Mutating a nanobody against ABC-three component system middle component 6

The nanobody covered a largely helical, hydrophobic surface on its target, ABC-three component system middle component 6 from Mycoplasmopsis primatum. Leucine, isoleucine and phenylalanine side chains made up much of this patch, and nonpolar residues on nearby strands extended it. All structures and binding effects described here were inferred by computation rather than observed.

Target sequence: MILPNKYIYLTESYYGLGALILQIIGKKKMTIDVIWEKFKEKYTPDNIYSFPNLQKILCTLIFLFTIKILNVNDKGEIYNENLEFNNL

Starting nanobody: QVQLQESGGGLVQAGGSLRLSCAASGTIDSIKSIGWYRQAPGKERELVAGILLKIIRIYADSVKSRFTISRDNAKNTVYLQMNSLKPEDTAVYYCAAKIVGYGIYQYWGQGTQVTVSS

Computed backbone of the complex, before any changes:
């Protein structure tokens, strides 16, 4: 898909960063501030080849919400919808 | 399809306040995030504050306790209340919206100058 190469690249990039964010969240519910602080605690510019800025985190969250992996509750806490209790 | 028009910039003394406005028009139902970026001379453009999915507010660490982003749903307008302004907040402030279609697209306003004098 030559014309949508941009879309394939963005999806692959945000999918990789998305996997790291999903590891941070796990089965918990977190605000965006907590996710970002825990991400910075777990990863540093020394151990990630391309450390993301806040804009990259924003785009990754938009991607994960768009494909219905993440949701948000009325307290503004983000959670992984696919790890609901009825999956246990 | 999305048009963004900023207003509210200007000159203010350190410690002062400004409120920026961004009126959105066009295919606004497709907007997944909307917010503010800034660019100071000789620096790269940075995200200042945004609203994701109408609910999640995101702030750069440098502005978190001083700036408040809000939305007037009836007017399709996003506001940035900037309190306790510092000289380092001097920049051109851009409204930007992200739309999801066959990709993630970002639309920009023209920018509004904010100058904070010491």

Residues are numbered sequentially along each chain, not by an antibody scheme. In the binder's second complementarity-determining region (CDR2), Leu52 lay against target Leu58, Leu61, Ile62 and Phe65, while Ile56 met target Ile32, Phe65, Val72 and Ile78. CDR1, CDR3 and the framework supplied further contacts. Each trial was compared with its parent, the best design up to that point.

Trial 1. Against the target, the Lys32Thr variant was predicted to perform worse than the parent. Lys32 in CDR1 had rested on target Ile62, whereas the variant could not be placed reliably. Threonine may have been too short to replace the hydrocarbon stem of lysine, which was kept.

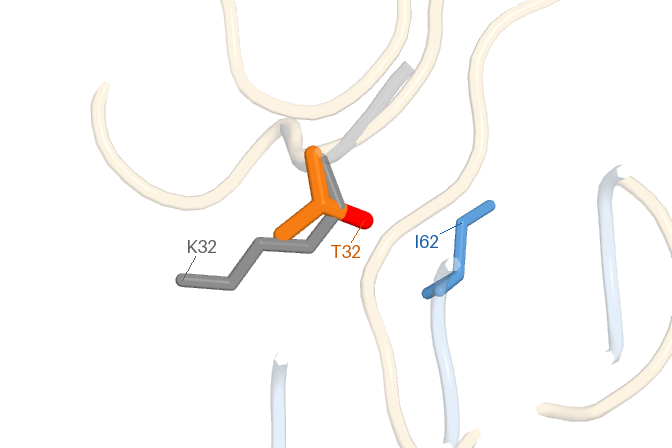
Lys32Thr is overlaid on the parent's pose near target Ile62, with the old side chain gray, the new one orange and the target blue. In every panel, a dashed line is a polar contact in that particular model; the text counts only contacts that most of the models share.

Trial 2. With Leu52Met, Ile56Met and Tyr102Ile, predicted affinity diminished. The methionines replaced two CDR2 side chains seated on the hydrophobic patch, and Tyr102 in CDR3 had touched target Tyr7. No dependable complex emerged, and the set was dropped. Flexible methionines may have fitted less snugly, but no single mutation could be blamed.

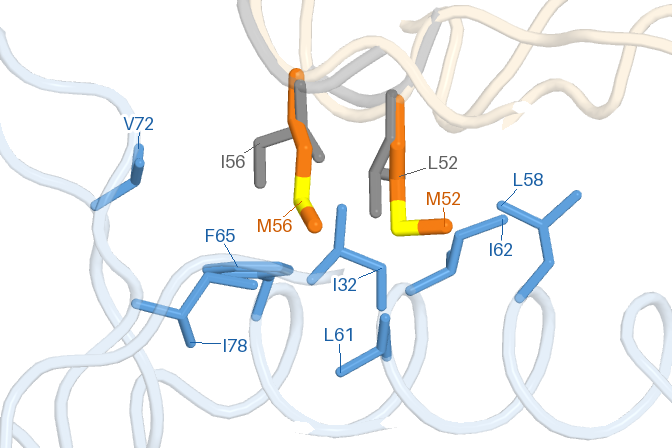
Leu52Met and Ile56Met are overlaid on the parent's pose among target Ile32, Leu58, Leu61, Ile62, Phe65, Val72 and Ile78.

Trial 3. Consider Ser33Leu, which left predicted binding about the same. Like serine, leucine at this CDR1 position only grazed target Leu58 and Ile62. Meanwhile, binder Leu52 lost its packing with target Leu58 and Phe65, and binder Ile56 also left Phe65. The extra bulk brought no evident benefit, and serine stayed.

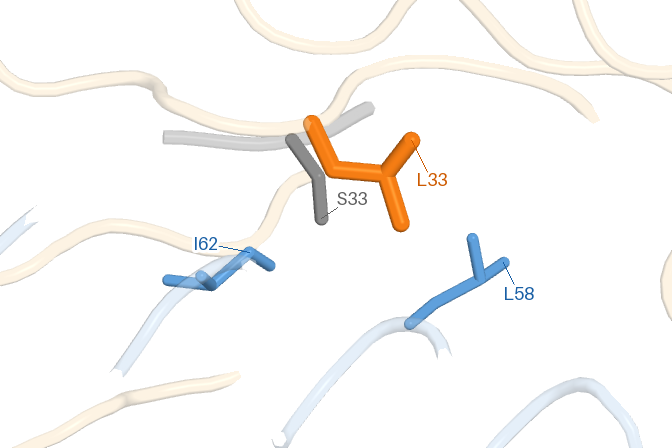
Ser33Leu is shown beside target Leu58 and Ile62.

Trial 4. If Ser33Val, Ile55Trp and Tyr102Phe were made, the binder was expected to bind worse. Ile55 in CDR2 had contacted Val72 on a target strand, and the variant had no trustworthy placement. Tryptophan may have been too bulky there, although the CDR1 and CDR3 mutations could also have contributed. None was retained.

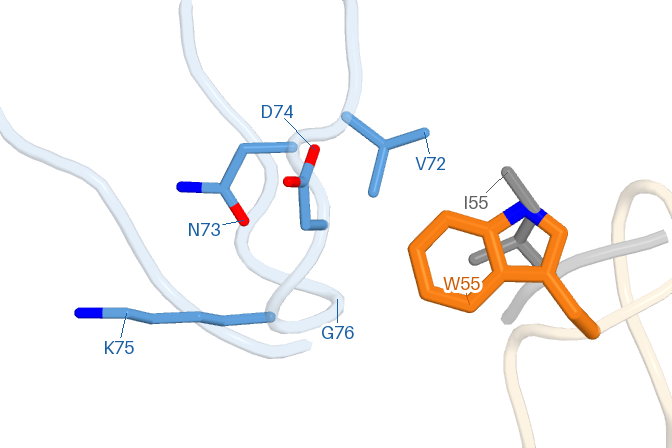
Ile55Trp is shown with target Val72 through Gly76.

Trial 5. The Ile55Val variant was predicted to outperform the parent. Valine, one carbon smaller but still β-branched, preserved the contact with target Val72, while binder Lys32 lost its contact with target Ile62. A compact side chain apparently sufficed beside the strand, though the contacts did not explain the gain. This variant became the parent.

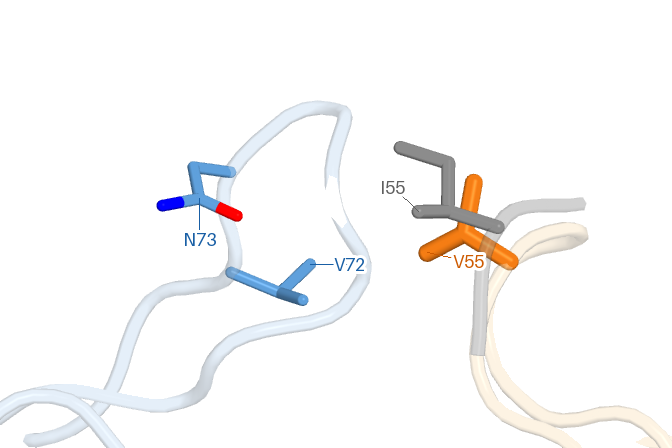
Ile55Val is shown beside target Val72 and Asn73.

Trial 6. With Ile104Thr, computed affinity fell sharply. In the current parent, Ile104 in CDR3 lay against target Cys59 and Ile62; with threonine, the binding position became uncertain. A smaller side chain bearing a hydroxyl probably suited this nonpolar site poorly, and isoleucine was kept.

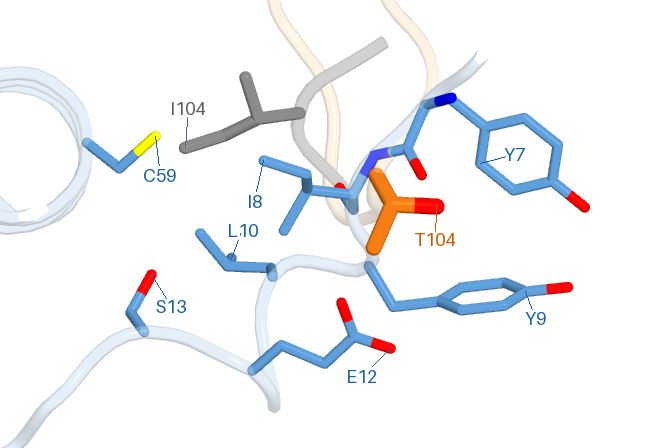
Ile104Thr is overlaid on the parent's pose near target Tyr7 through Leu10, Glu12, Ser13 and Cys59.

Trial 7. Next came Ser33Val, Leu52Ile and Val55Leu, which together greatly weakened predicted binding. The first two altered side chains facing target Leu58 and Ile62, and the third altered the partner of target Val72. Without a reliable model of the complex, their effects could not be separated. The parent stood.

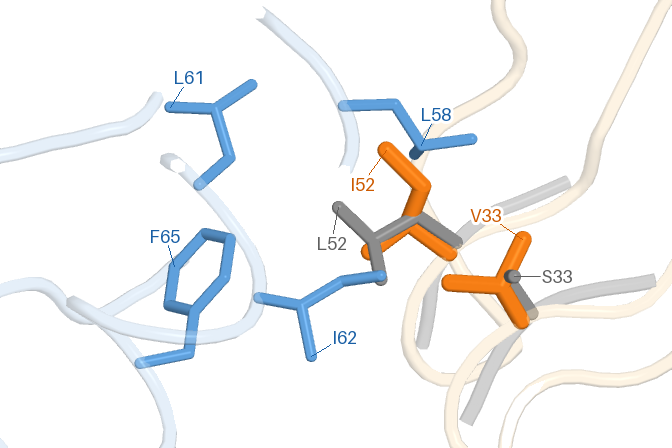
Leu52Ile and Ser33Val are shown with target Leu58, Leu61, Ile62 and Phe65.

Trial 8. If Gly103Asn was made, the binder was expected to bind about equally well. Gly103 in CDR3 had no persistent contact, and asparagine merely brushed target Lys6 and Leu10. The position seemed peripheral enough to accept a polar side chain without profiting from it, and glycine remained.

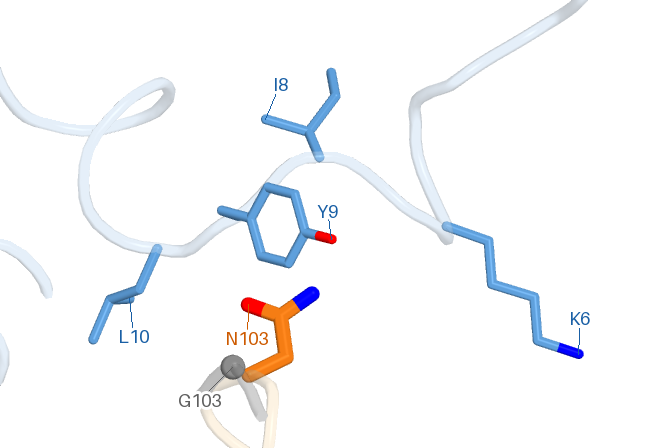
Gly103Asn is shown near target Lys6, Ile8, Tyr9 and Leu10.

Trial 9. Against the target, the Leu52Ile variant was predicted to perform far worse than the parent. Leucine had nestled among target Leu58, Leu61, Ile62 and Phe65, but its isomer gave no convincing complex and was rejected. Moving the branch closer to the backbone preserves hydrophobicity, so shape was the likely cause. This mutation alone could have accounted for the loss in trial 7.

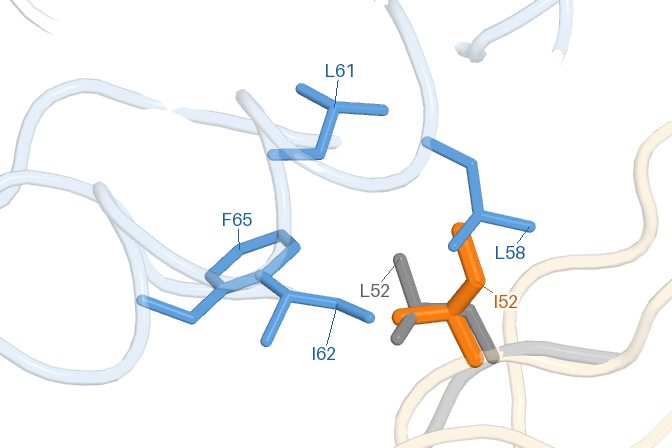
Leu52Ile is shown among target Leu58, Leu61, Ile62 and Phe65.

Trial 10. With Leu53Trp, modelled affinity declined. Leu53 in CDR2 had leaned on target Phe65, and the variant's placement was unresolved. Although aromatic rings can pack well together, the large indole may not have fitted here. Leucine was retained.

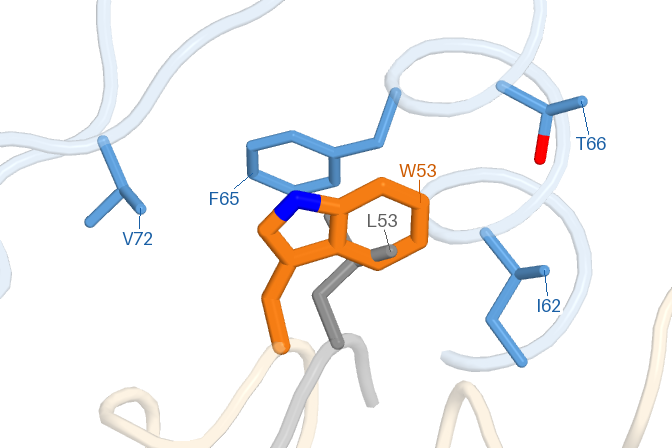
Leu53Trp is shown with target Ile62, Phe65, Thr66 and Val72.

Trial 11. Consider Ser33Gly, Leu52Ile and Gly103Ser, a combination that hurt predicted binding. This time Ile52 could be placed: it reached target Leu58, Leu61 and Phe65 but missed Ile62, consistent with a poorer fit. Binder Gly33 only skimmed target Ile62, binder Ser103 found no steady partner, and binder Lys98 lost a hydrogen bond to target Gln55. The accompanying mutations apparently softened the effect of Leu52Ile, but the set was discarded.

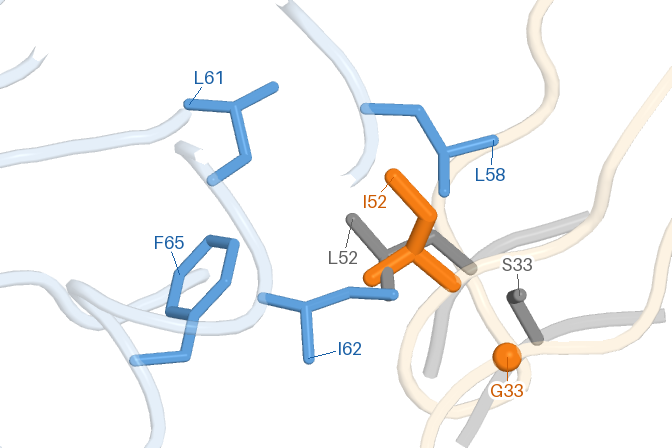
Leu52Ile and Ser33Gly are shown with target Leu58, Leu61, Ile62 and Phe65.

Trial 12. Given Ile104Leu, the binder was expected to bind about as well as the parent. Leucine kept the contacts with target Cys59 and Ile62, added one with target Leu10, and formed a hydrogen bond between its backbone and that of target Ile8. Elsewhere, binder Asp61 was no longer near the like-charged target Glu37, but binder Lys98 lost its hydrogen bond to target Gln55. Gains and losses may have cancelled, and Ile104 stayed.

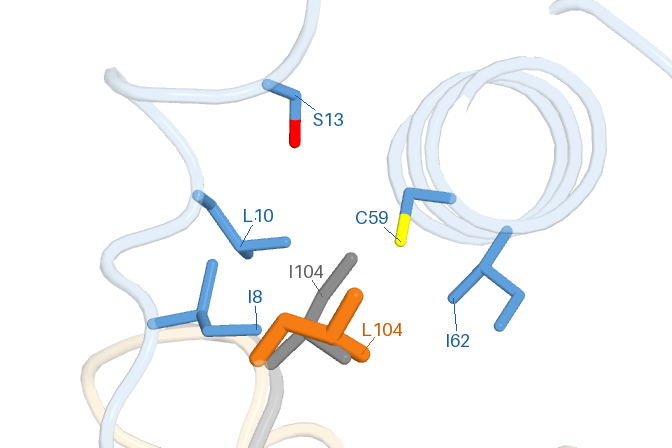
Ile104Leu is shown among target Ile8, Leu10, Ser13, Cys59 and Ile62.

Trial 13. The Ile104Asn variant was predicted to perform far below the parent. Isoleucine had covered target Cys59 and Ile62, whereas asparagine yielded no credible binding arrangement and was rejected. Because asparagine is close in size to the tolerated leucine, polarity was the more likely problem.

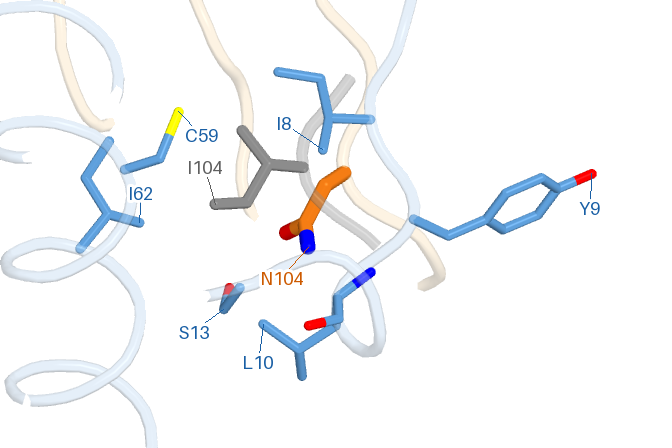
Ile104Asn is overlaid on the parent's pose near target Ile8, Tyr9, Leu10, Ser13, Cys59 and Ile62.

Trial 14. With Val55Leu, Ile56Leu and Gly103Pro, predicted affinity diminished. Binder Leu55 still met target Val72, Leu56 kept its predecessor's partners and added target Gly76, and Pro103 made no lasting contact. Binder Val100 also gained a contact with target Thr66. These additions did not explain the decline, which might have reflected loop strain. The parent was kept.

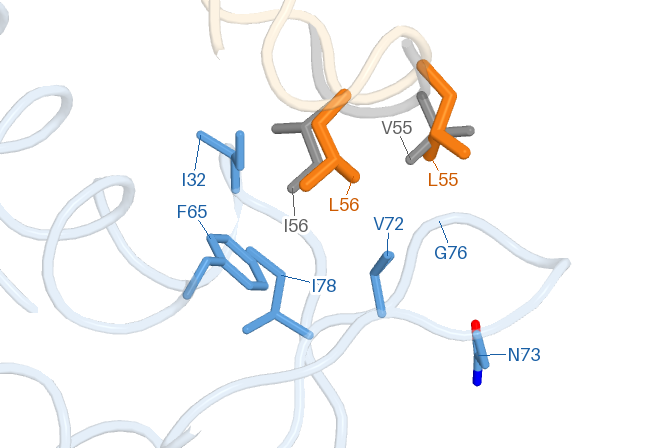
Ile56Leu and Val55Leu are shown with target Ile32, Phe65, Val72, Gly76 and Ile78.

Trial 15. Next came Ile58Leu in CDR2, which helped predicted binding. Both isomers lay against target Ile32 and Leu54, so the partners alone did not explain the result. Leucine may have fitted them more comfortably, and the separation of binder Asp61 from target Glu37 may have eased repulsion. The variant, carrying Val55 and Leu58, became the parent.

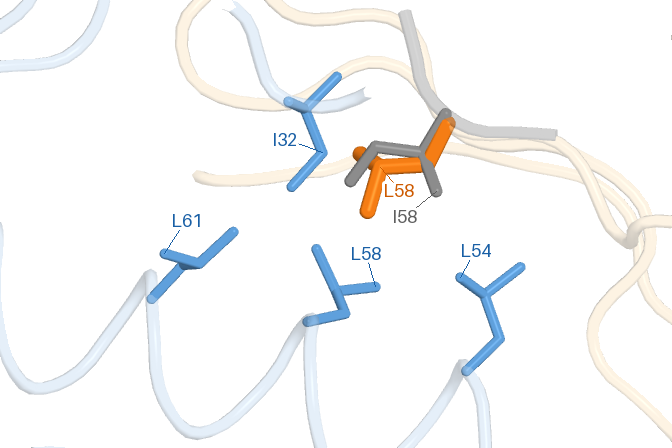
Binder Ile58Leu is shown with target Ile32, Leu54, Leu58 and Leu61.

Trial 16. If Ile28Thr, Lys98His and Tyr105Glu were made, the binder was expected to bind better. In CDR3, His98 gave up lysine's hydrogen bond to target Gln55, kept the packing with target Leu58 and Ile62, and added target Cys59. Binder positions 28 in CDR1 and 105 in CDR3 had no stable contact before or after. The compact ring may have suited the helical surface, but its contribution was not isolated. All three mutations were carried forward.

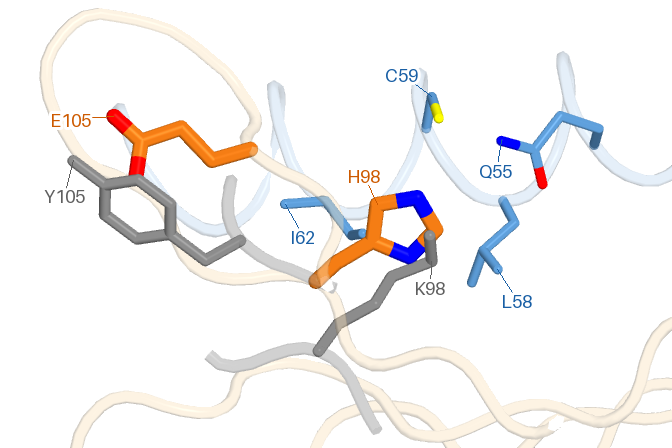
Lys98His and Tyr105Glu are shown with target Gln55, Leu58, Cys59 and Ile62.

Trial 17. Against the target, the Ile104Arg variant was predicted to perform worse than the parent. Isoleucine had engaged target Leu10, Cys59 and Ile62, while arginine held no steady contact. Binder Tyr37 also lost its hydrogen bond to target Gln55, and binder His98 withdrew from target Leu58 and Cys59. The long, charged side chain probably could not settle into the nonpolar site, and it was not adopted.

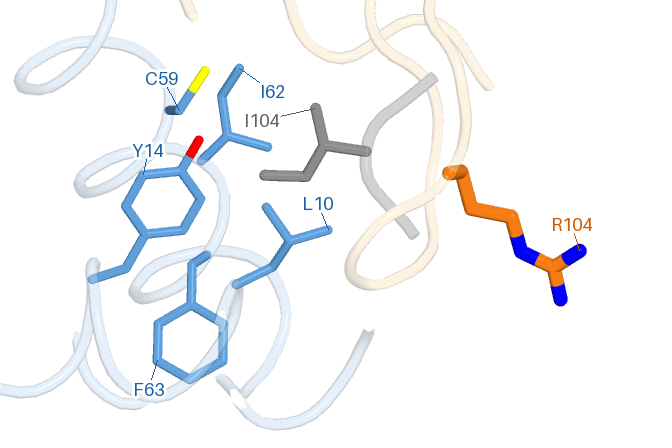
Ile104Arg is shown near target Leu10, Tyr14, Cys59, Ile62 and Phe63.

The best design overall came from trial 16 and carried Ile28Thr, Ile55Val, Ile58Leu, Lys98His and Tyr105Glu. It was predicted to bind far better than the starting nanobody, although confidence in its modelled interface was moderate.

Final nanobody: QVQLQESGGGLVQAGGSLRLSCAASGTTDSIKSIGWYRQAPGKERELVAGILLKVIRLYADSVKSRFTISRDNAKNTVYLQMNSLKPEDTAVYYCAAHIVGYGIEQYWGQGTQVTVSS

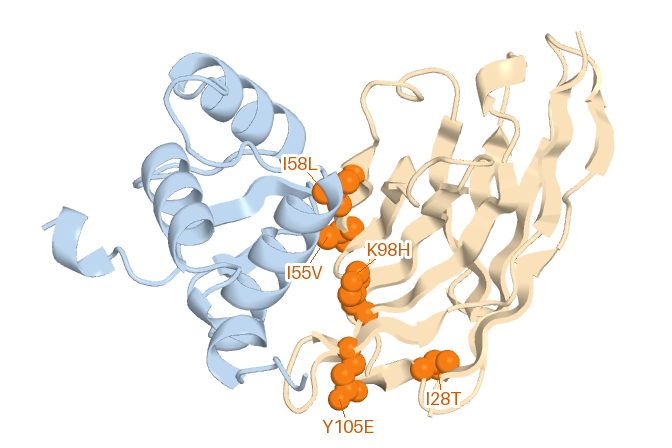
The final complex is shown with the target pale blue, the binder pale orange and the side chains that differ from the start as orange spheres.

The predictions favored closely fitting aliphatic side chains over the target's hydrophobic patch. CDR2 carried much of the interface: Leu52 sat among target Leu58, Leu61, Ile62 and Phe65, Leu53 met target Phe65, and Ile56 spanned helix and strand residues. Small differences in shape mattered, with valine preferred at binder position 55 and leucine at 52 and 58. In CDR3, position 104 called for isoleucine or leucine against target Leu10, Cys59 and Ile62, and His98 was favored in combination with Thr28 and Glu105. Binder Lys32 rested on target Ile62, while the framework added packing through Leu47, a hydrogen bond from Tyr37 to target Gln55, and a salt bridge from Lys64 to target Asp33.

The clearest choices to avoid in the binder were isoleucine at 52 and polar or charged residues at 104, along with threonine at 32 and tryptophan at 53. Larger side chains at 33 and 103 offered no predicted gain. Across this surface, the predictions appeared to reward the fit of a side chain more than added bulk.